The binder covers a largely hydrophobic surface of cobalamin adenosyltransferase from Actinomycetota, where helices, loops and a strand meet, with acidic side chains along one edge. It is a nanobody of 117 residues, numbered sequentially along the chain, as is the target. All structures and outcomes here are computed by a structural model, and none has been checked by measurement.

Target: MKNISFEKAKELINAGFAKGDELGCPMSIAVIDAARDLVAFGRQDGAAQISIDLAMKKAFTAKSFNMPTDVVGSISTPGSPIYGIEGTDSRLVLFAGGIPLETSSGEIIGAIGVSGGPVDLDESVAAAVIEYFMKTEEE

Starting nanobody: QVQLQESGGGLVQAGGSLRLSCKASGIIVSNYLMTWYRQAPGKERELVALIFNEVLTGTVDSVKGRFTISRDNVQNTVYLEMNNLKPEDTAVYYCNALRVFTKEQYWGQGTQVTVSS

The two are predicted to dock like this:
């Protein structure tokens, strides 16, 4: 199983921090590997304390389902096949900010979790990190 | 060109069975969240079943035990096996493919299922 490296994880966090600075919103960003173990974590000065735990949980959730956390949330509504799934594990978070790290070959080598502001800003930062990952993975 | 081609709909008596197929081209179904939706006249489109991986697979409660979703990666096709059909299952059934990382979506044209009492 291919895993995200620590050096790449640091690059991803820095790319996310640059986007957070652009949006005026300090972020916590976690990167986990394919086994869902923490590889790297960073917290910008001023990011709320709760963002620490949420960033890690968003990453954990994204890799657990191999799916962005907001997509998991969208299919976890009442009556759906996975309604209440977040109650099975306290580490699951079903709103935006967690995205798997998928390579150009389709292999998922880890995930990121971003938290620090409203979920739309968290999602914007996560998308910027994924864009950086895809761009530098193809180089 | 991405295309989703539904087939297998038709008219069936209550208690009967149908098997819907969604054959995909231009994508690999195993890389997508594959969903069956249905829409009855005058109603909103509703989720029926989904398949992505072993954890994220199943049906909504209203069809639990009667409908089964499956995927054949060799044929690049998703199936909806519908048993013990009821008149309230009457709808146009749509196949949907969602690229979860980009949220790009593709829809089939739909297949009509009509269940007579």
């Amino acid at each position: 199983m291919k895993n995200i490296s620590f050096e790449k994880a640091k690059e991803l966090i820095n790319a996310g921090f640059a986007k957070g600075d652009e949006l005026g919103c300090p972020m916590s960003i976690a990167v986990i590997d394919a086994a869902r173990d923490l590889v790297a974590f960073g917290r910008q000065d001023g990011a709320a304390q709760i963002s620490i735990d949420l960033a890690m949980k968003k990453a954990f959730t994204a890799k657990s389902f191999n799916m962005p956390t907001d997509v998991v949330g969208s299919i976890s509504t009442p009556g759906s096949p996975i309604y209440g799934i977040e109650g099975t594990d306290s580490r699951l978070v079903l709103f935006a900010g967690g995205i798997p790290l998928e390579t150009s070959s389709g292999e998922i080598i880890g995930a990121i979790g971003v938290s620090g502001g409203p979920v739309d800003l968290d999602e914007s930062v996560a998308a910027a990190v994924i864009e950086y990952f895809m761009k530098t993975e193809e180089e | 060109q991405v295309q989703l081609q539904e087939s297998g709909g038709g008219l069936v008596q209550a208690g009967g069975s149908l098997r819907l197929s969604c054959k995909a081209s231009g994508i690999i179904v195993s890389n997508y969240l594959m969903t069956w939706y249905r829409q009855a006249p005058g109603k909103e489109r509703e989720l029926v079943a989904l398949i992505f991986n072993e954890v994220l697979t199943g049906t909504v409660d209203s069809v639990k035990g009667r409908f089964t979703i499956s995927r054949d990666n060799v044929q690049n096709t998703v199936y909806l096996e519908m048993n013990n059909l009821k008149p309230e299952d009457t709808a146009v059934y749509y196949c949907n493919a969602l690229r979860v990382f980009t949220k790009e979506q593709y829809w089939g044209q739909g297949t009509q299922v009509t269940v007579s009492s």

At the outset, CDR2 lies across the target's F65, N66, M67, I75, P81 and I82. CDR3 covers V71, P68 and P100 and reaches the carboxylates of D70, E102 and E123. Each design is compared with the template, the best sequence so far.

## Design 1: F52→H

F52→H underperforms the starting sequence in silico. The CDR2 phenylalanine lies against the target's N66 and M67, and with the smaller, more polar histidine the model cannot place the binder reliably. Reduced hydrophobic cover of M67 may contribute in this background.

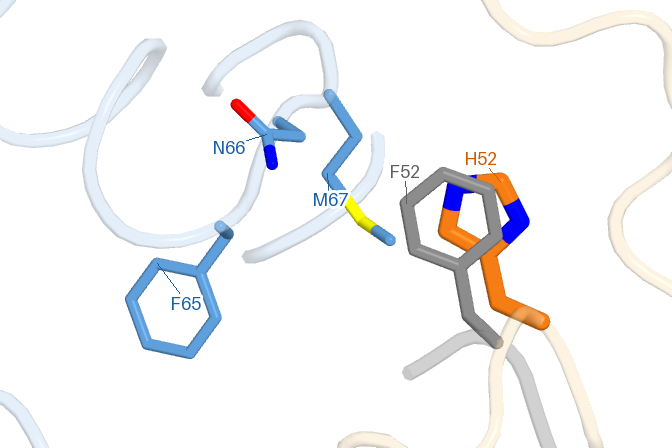
F52→H beside target F65, N66 and M67, with the old side chain gray, the new one orange and target residues blue. These views use one predicted model apiece and draw its polar contacts as dashes; a bond that most other predictions lack is treated as absent in the text.

## Design 2: N31→R

With N31→R, predicted affinity rises. The CDR1 asparagine has no lasting contact, whereas the longer arginine reaches a target loop and hydrogen bonds to the backbone of S105, which probably explains the gain. The binder's V100 and K103 also pick up target V71, while its F101 leaves I108. This becomes the template.

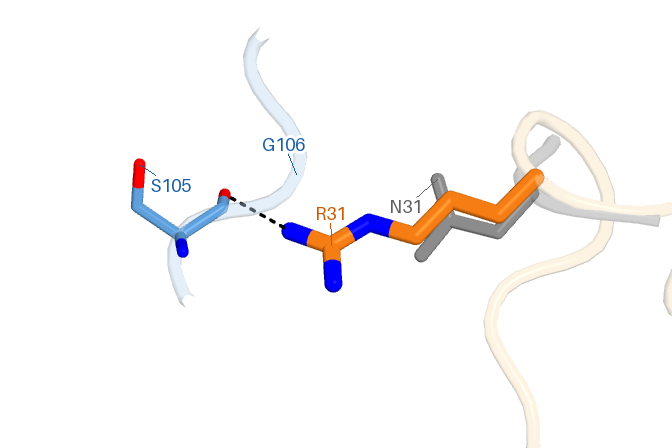
N31→R with target S105 and G106.

## Design 3: F52→H

F52→H, now alongside R31, ranks far worse. The phenylalanine's packing on target N66 and M67 again gives way to an uncertain pose, so the new arginine is not enough to support histidine here.

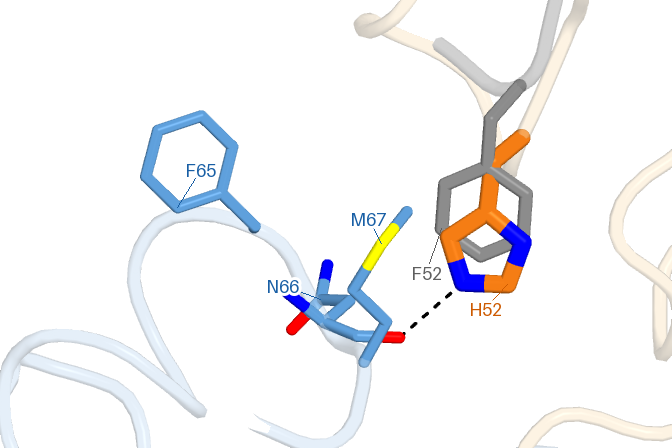
F52→H with target F65, N66 and M67.

## Design 4: L33→W/R99→K

Predicted affinity is much lower for L33→W/R99→K. In the template, CDR1's L33 rests on target M67 and CDR3's R99 forms a salt bridge with target E102, but the variant has no dependable pose. Tryptophan may be too bulky, or lysine may pair less well with the carboxylate; the two effects cannot be separated.

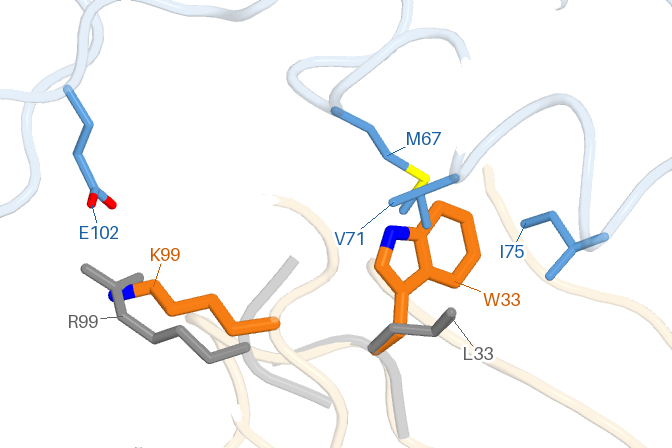
L33→W/R99→K laid onto the earlier design's pose, with target M67, V71, I75 and E102.

## Design 5: T57→L

T57→L ranks worse. Threonine and leucine both merely graze target P81, so the added hydrophobic bulk finds little to bury. Nearby, the binder's N53 loses its backbone hydrogen bond to target F65, V55 leaves F65 and L56 leaves M67, suggesting that CDR2 is unsettled.

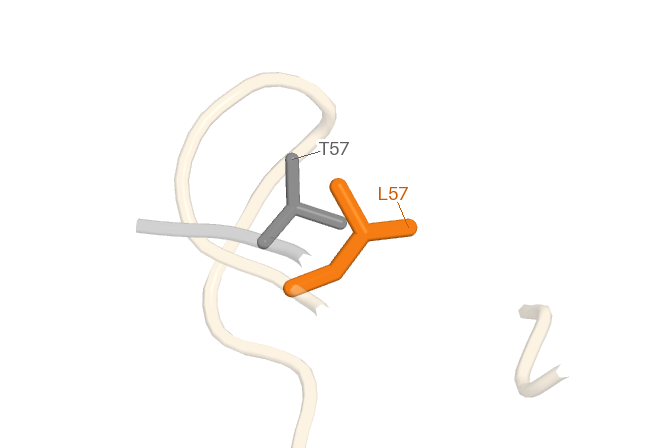
T57→L, with no target residue close enough to draw.

## Design 6: L50→A

Predicted affinity falls sharply with L50→A. This CDR2 leucine spans target I75 and P81, and without it the binder's placement becomes uncertain. A methyl group is probably too short to fill that hydrophobic space.

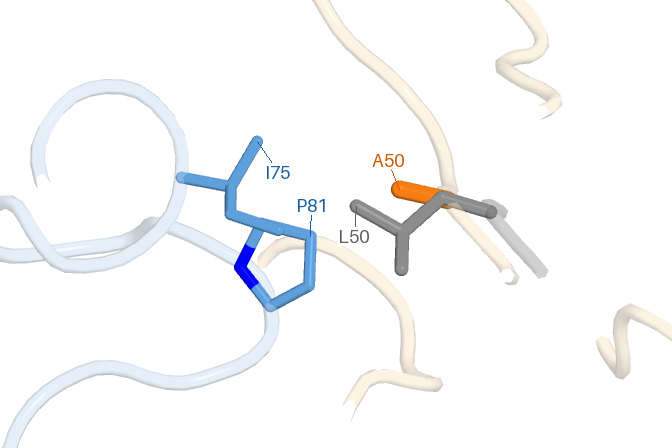
L50→A with target I75 and P81.

## Design 7: F101→W

F101→W underperforms by a wide margin in silico. The CDR3 phenylalanine sits against target P68, P100 and E102, while tryptophan yields no convincing complex. The larger rigid ring may not fit there.

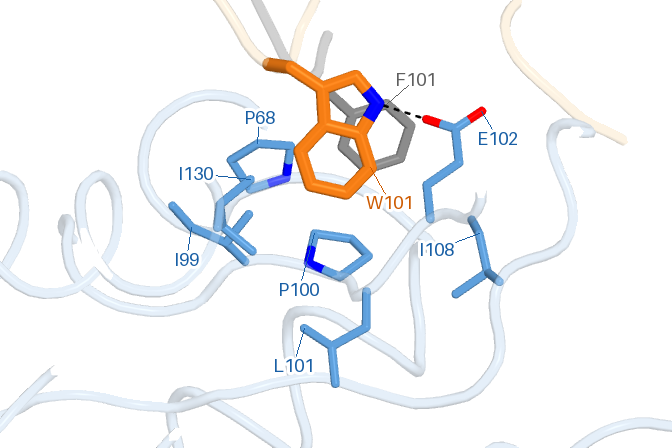
F101→W with target P68, I99, P100, L101, E102, I108 and I130.

## Design 8: F52→H/F101→M

F52→H/F101→M outperforms the template in silico. H52 keeps the packing on target N66 and M67 and adds a hydrogen bond to the N66 backbone, which phenylalanine's side chain cannot make. M101 retains target P68 and P100 and trades E102 for I99. Elsewhere, the binder's L47 and V60 gain target P81, L56 loses M67 and I82, and D61 loses its backbone hydrogen bond to G79.

Since histidine alone fares badly on this same template, the flexible methionine appears to make it workable, perhaps by letting the binder seat differently. Methionine alone is untested, so histidine's share is unknown. Both substitutions are carried forward.

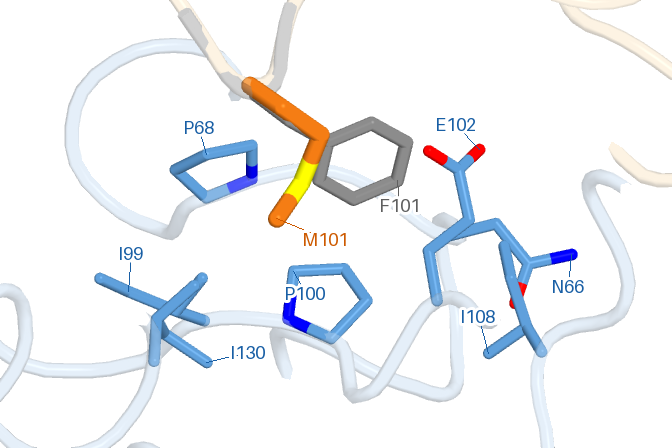
F101→M with target N66, P68, I99, P100, E102, I108 and I130.

## Design 9: T57→L

On the updated template, T57→L lowers predicted affinity. Neither side chain holds a contact with the target. The binder's L56 regains target I82 and D61 regains G79, but H52 loses both its hydrogen bond and its packing with N66. Again the effect looks indirect, through the seating of CDR2.

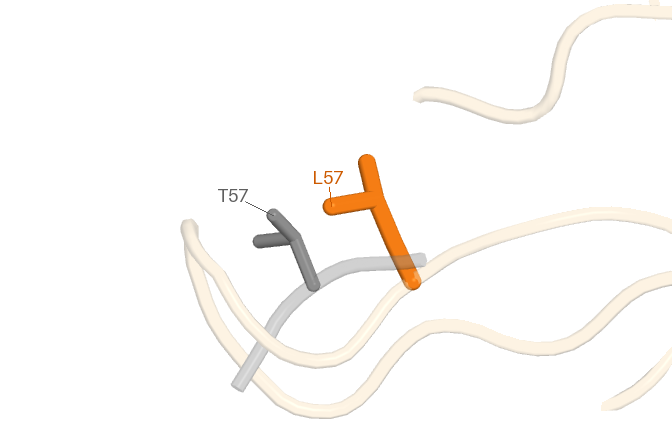
T57→L, shown without target residues because none is near enough.

## Design 10: V55→I

V55→I ranks much worse. The CDR2 valine packs against target F65, yet isoleucine, just one carbon larger, fails to keep that contact. H52 also comes away from target N66, and gains elsewhere evidently do not compensate. The fit here seems to depend on shape as well as hydrophobicity.

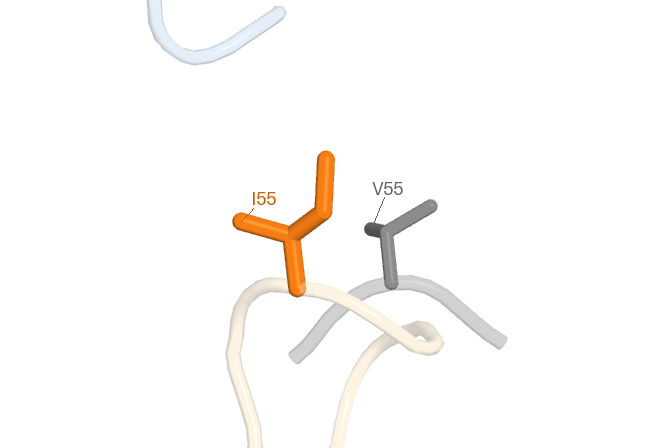
V55→I with the old binder laid onto the new pose and no target residue close enough to draw.

## Design 11: H52→T

Predicted affinity is lower with H52→T. Threonine still touches target M67 but loses histidine's hydrogen bond and packing with N66. The binder's N53 and E54 take up hydrogen bonds to N66 instead, apparently without making up for the missing ring.

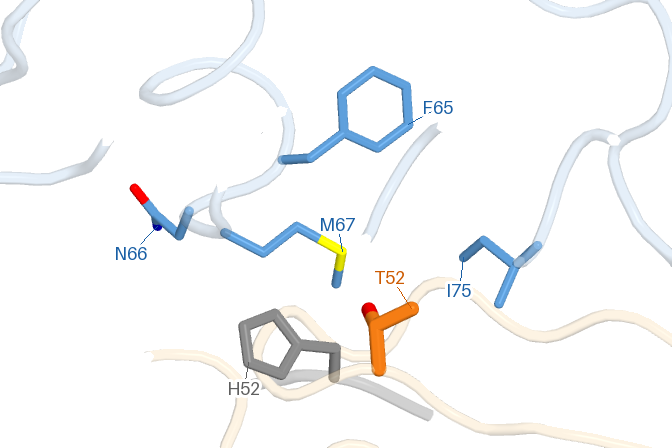
H52→T with target F65, N66, M67 and I75.

## Design 12: G58→K

G58→K underperforms in silico. The CDR2 glycine hardly reaches target P81, whereas lysine lies against both P81 and I82, so the contacts alone do not explain the result. A charge beside hydrophobic residues, or the loss of glycine's backbone freedom, could be the cost.

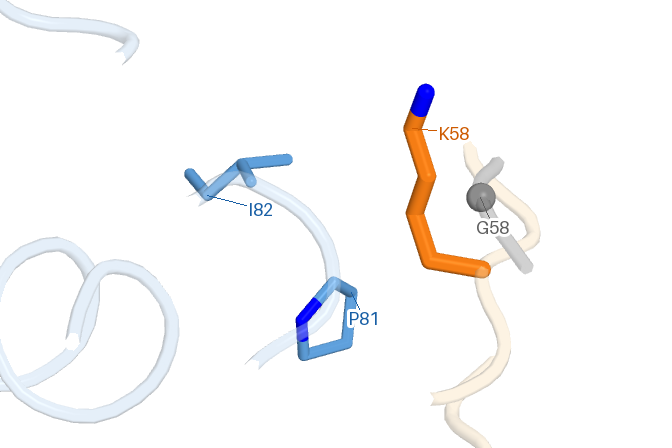
G58→K with target P81 and I82.

## Design 13: T57→L/K103→R

For T57→L/K103→R, predicted affinity falls steeply. Arginine preserves the CDR3 lysine's salt bridges to target D70 and E123 and adds packing on P68, while L57 only brushes P81. H52 loses target N66, as it does with T57→L alone. The larger drop suggests that arginine adds a penalty in this pairing, though its contacts show no reason.

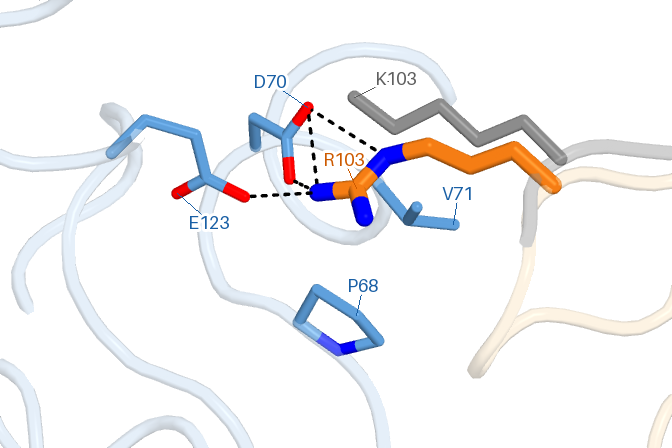
K103→R with target P68, D70, V71 and E123.

## Design 14: L33→G

L33→G ranks far better. By now the CDR1 leucine only skims target V71 and I75, and glycine hardly touches M67. The gains lie elsewhere: R31 packs against target G106, L56 returns to M67 and D61 recovers its backbone hydrogen bond to G79. L47 and V60 release P81, and H52 gives up its packing on N66. Removing an underused side chain plausibly lets the surrounding loops settle more favorably. This becomes the template.

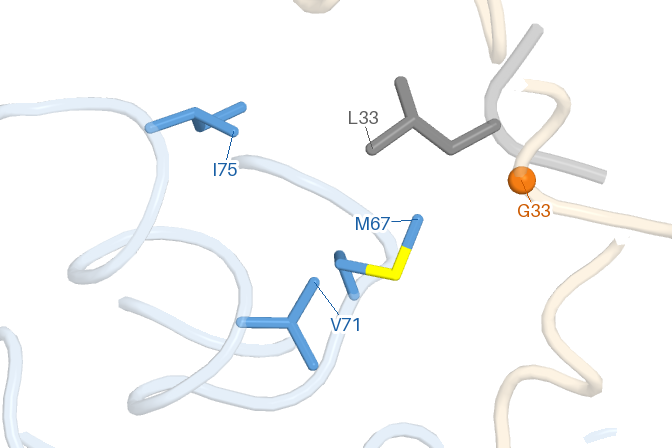
L33→G with target M67, V71 and I75.

## Design 15: T102→A

Predicted affinity is far lower with T102→A. The CDR3 threonine packs on target M134, and alanine leaves the model without a settled pose. The branched side chain may both supply that contact and help shape the loop.

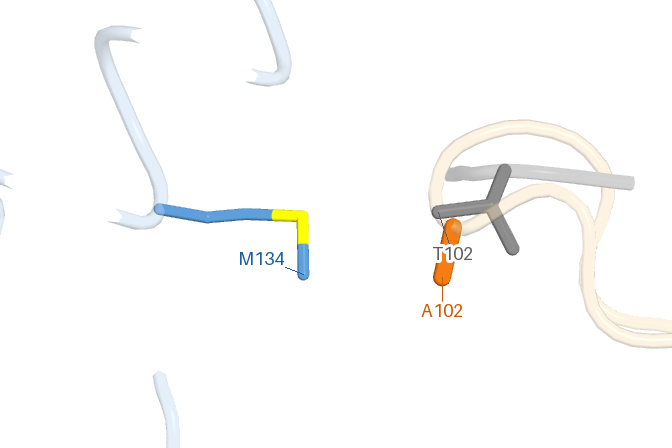
T102→A laid onto the earlier design's pose, with target M134.

## Design 16: V100→I

V100→I leaves predicted affinity essentially unchanged. Both side chains at this CDR3 position lie on target M67 and P100, and the binder's M101 gains a contact with P100. The extra carbon seems tolerated without benefit, so the template keeps valine.

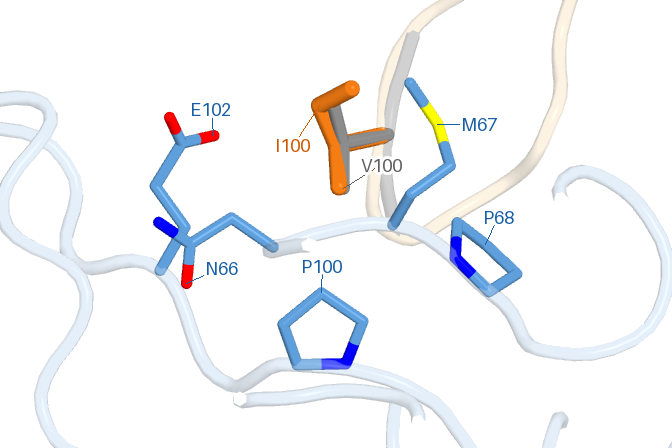
V100→I with target N66, M67, P68, P100 and E102.

## The final design

The best sequence is design 14, carrying N31→R/L33→G/F52→H/F101→M. It ranks far better than the start, and its interface is predicted with confidence.

Final nanobody: QVQLQESGGGLVQAGGSLRLSCKASGIIVSRYGMTWYRQAPGKERELVALIHNEVLTGTVDSVKGRFTISRDNVQNTVYLEMNNLKPEDTAVYYCNALRVMTKEQYWGQGTQVTVSS

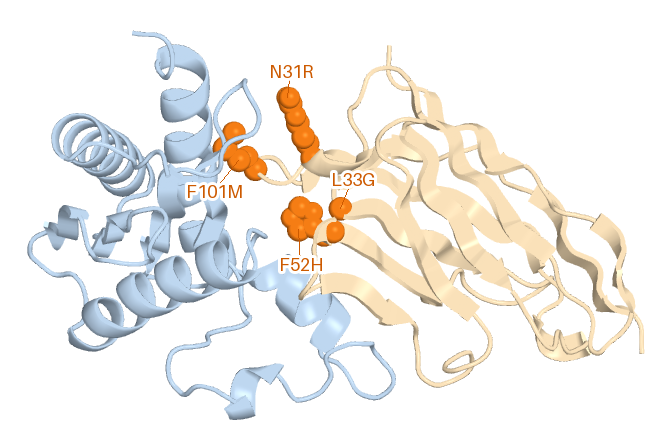
The whole final complex, with the target pale blue, the binder pale orange and side chains that differ from the start as orange spheres.

## What this target wants

The predictions favor a closely fitted hydrophobic center. In CDR2, that means L50 on target I75 and P81, V55 on F65, and L56 on F65 and M67. In CDR3, L98 covers target V71, valine or isoleucine at 100 covers M67 and P100, and T102 meets M134. A flexible methionine suits binder position 101, where it finally lies among target I99, L101, E102, I130, F133 and M134.

Around this center, the model favors hydrogen bonds to the target's backbone: from R31 to S104 and S105, from H52 to N66, from N53 to F65 and from the D61 backbone to G79. Histidine at 52 is favored only in the company of M101. The binder's K103 supplies the positive charge for target D70 and E123, and position 33 does best with no side chain.

The predictions argue against trimming L50 or T102 to alanine, shrinking H52 to threonine, placing tryptophan at 101, and enlarging V55, T57 or G58 in the ways tried. On this surface, an extra contact seems worthwhile only when the neighboring residues can still sit comfortably.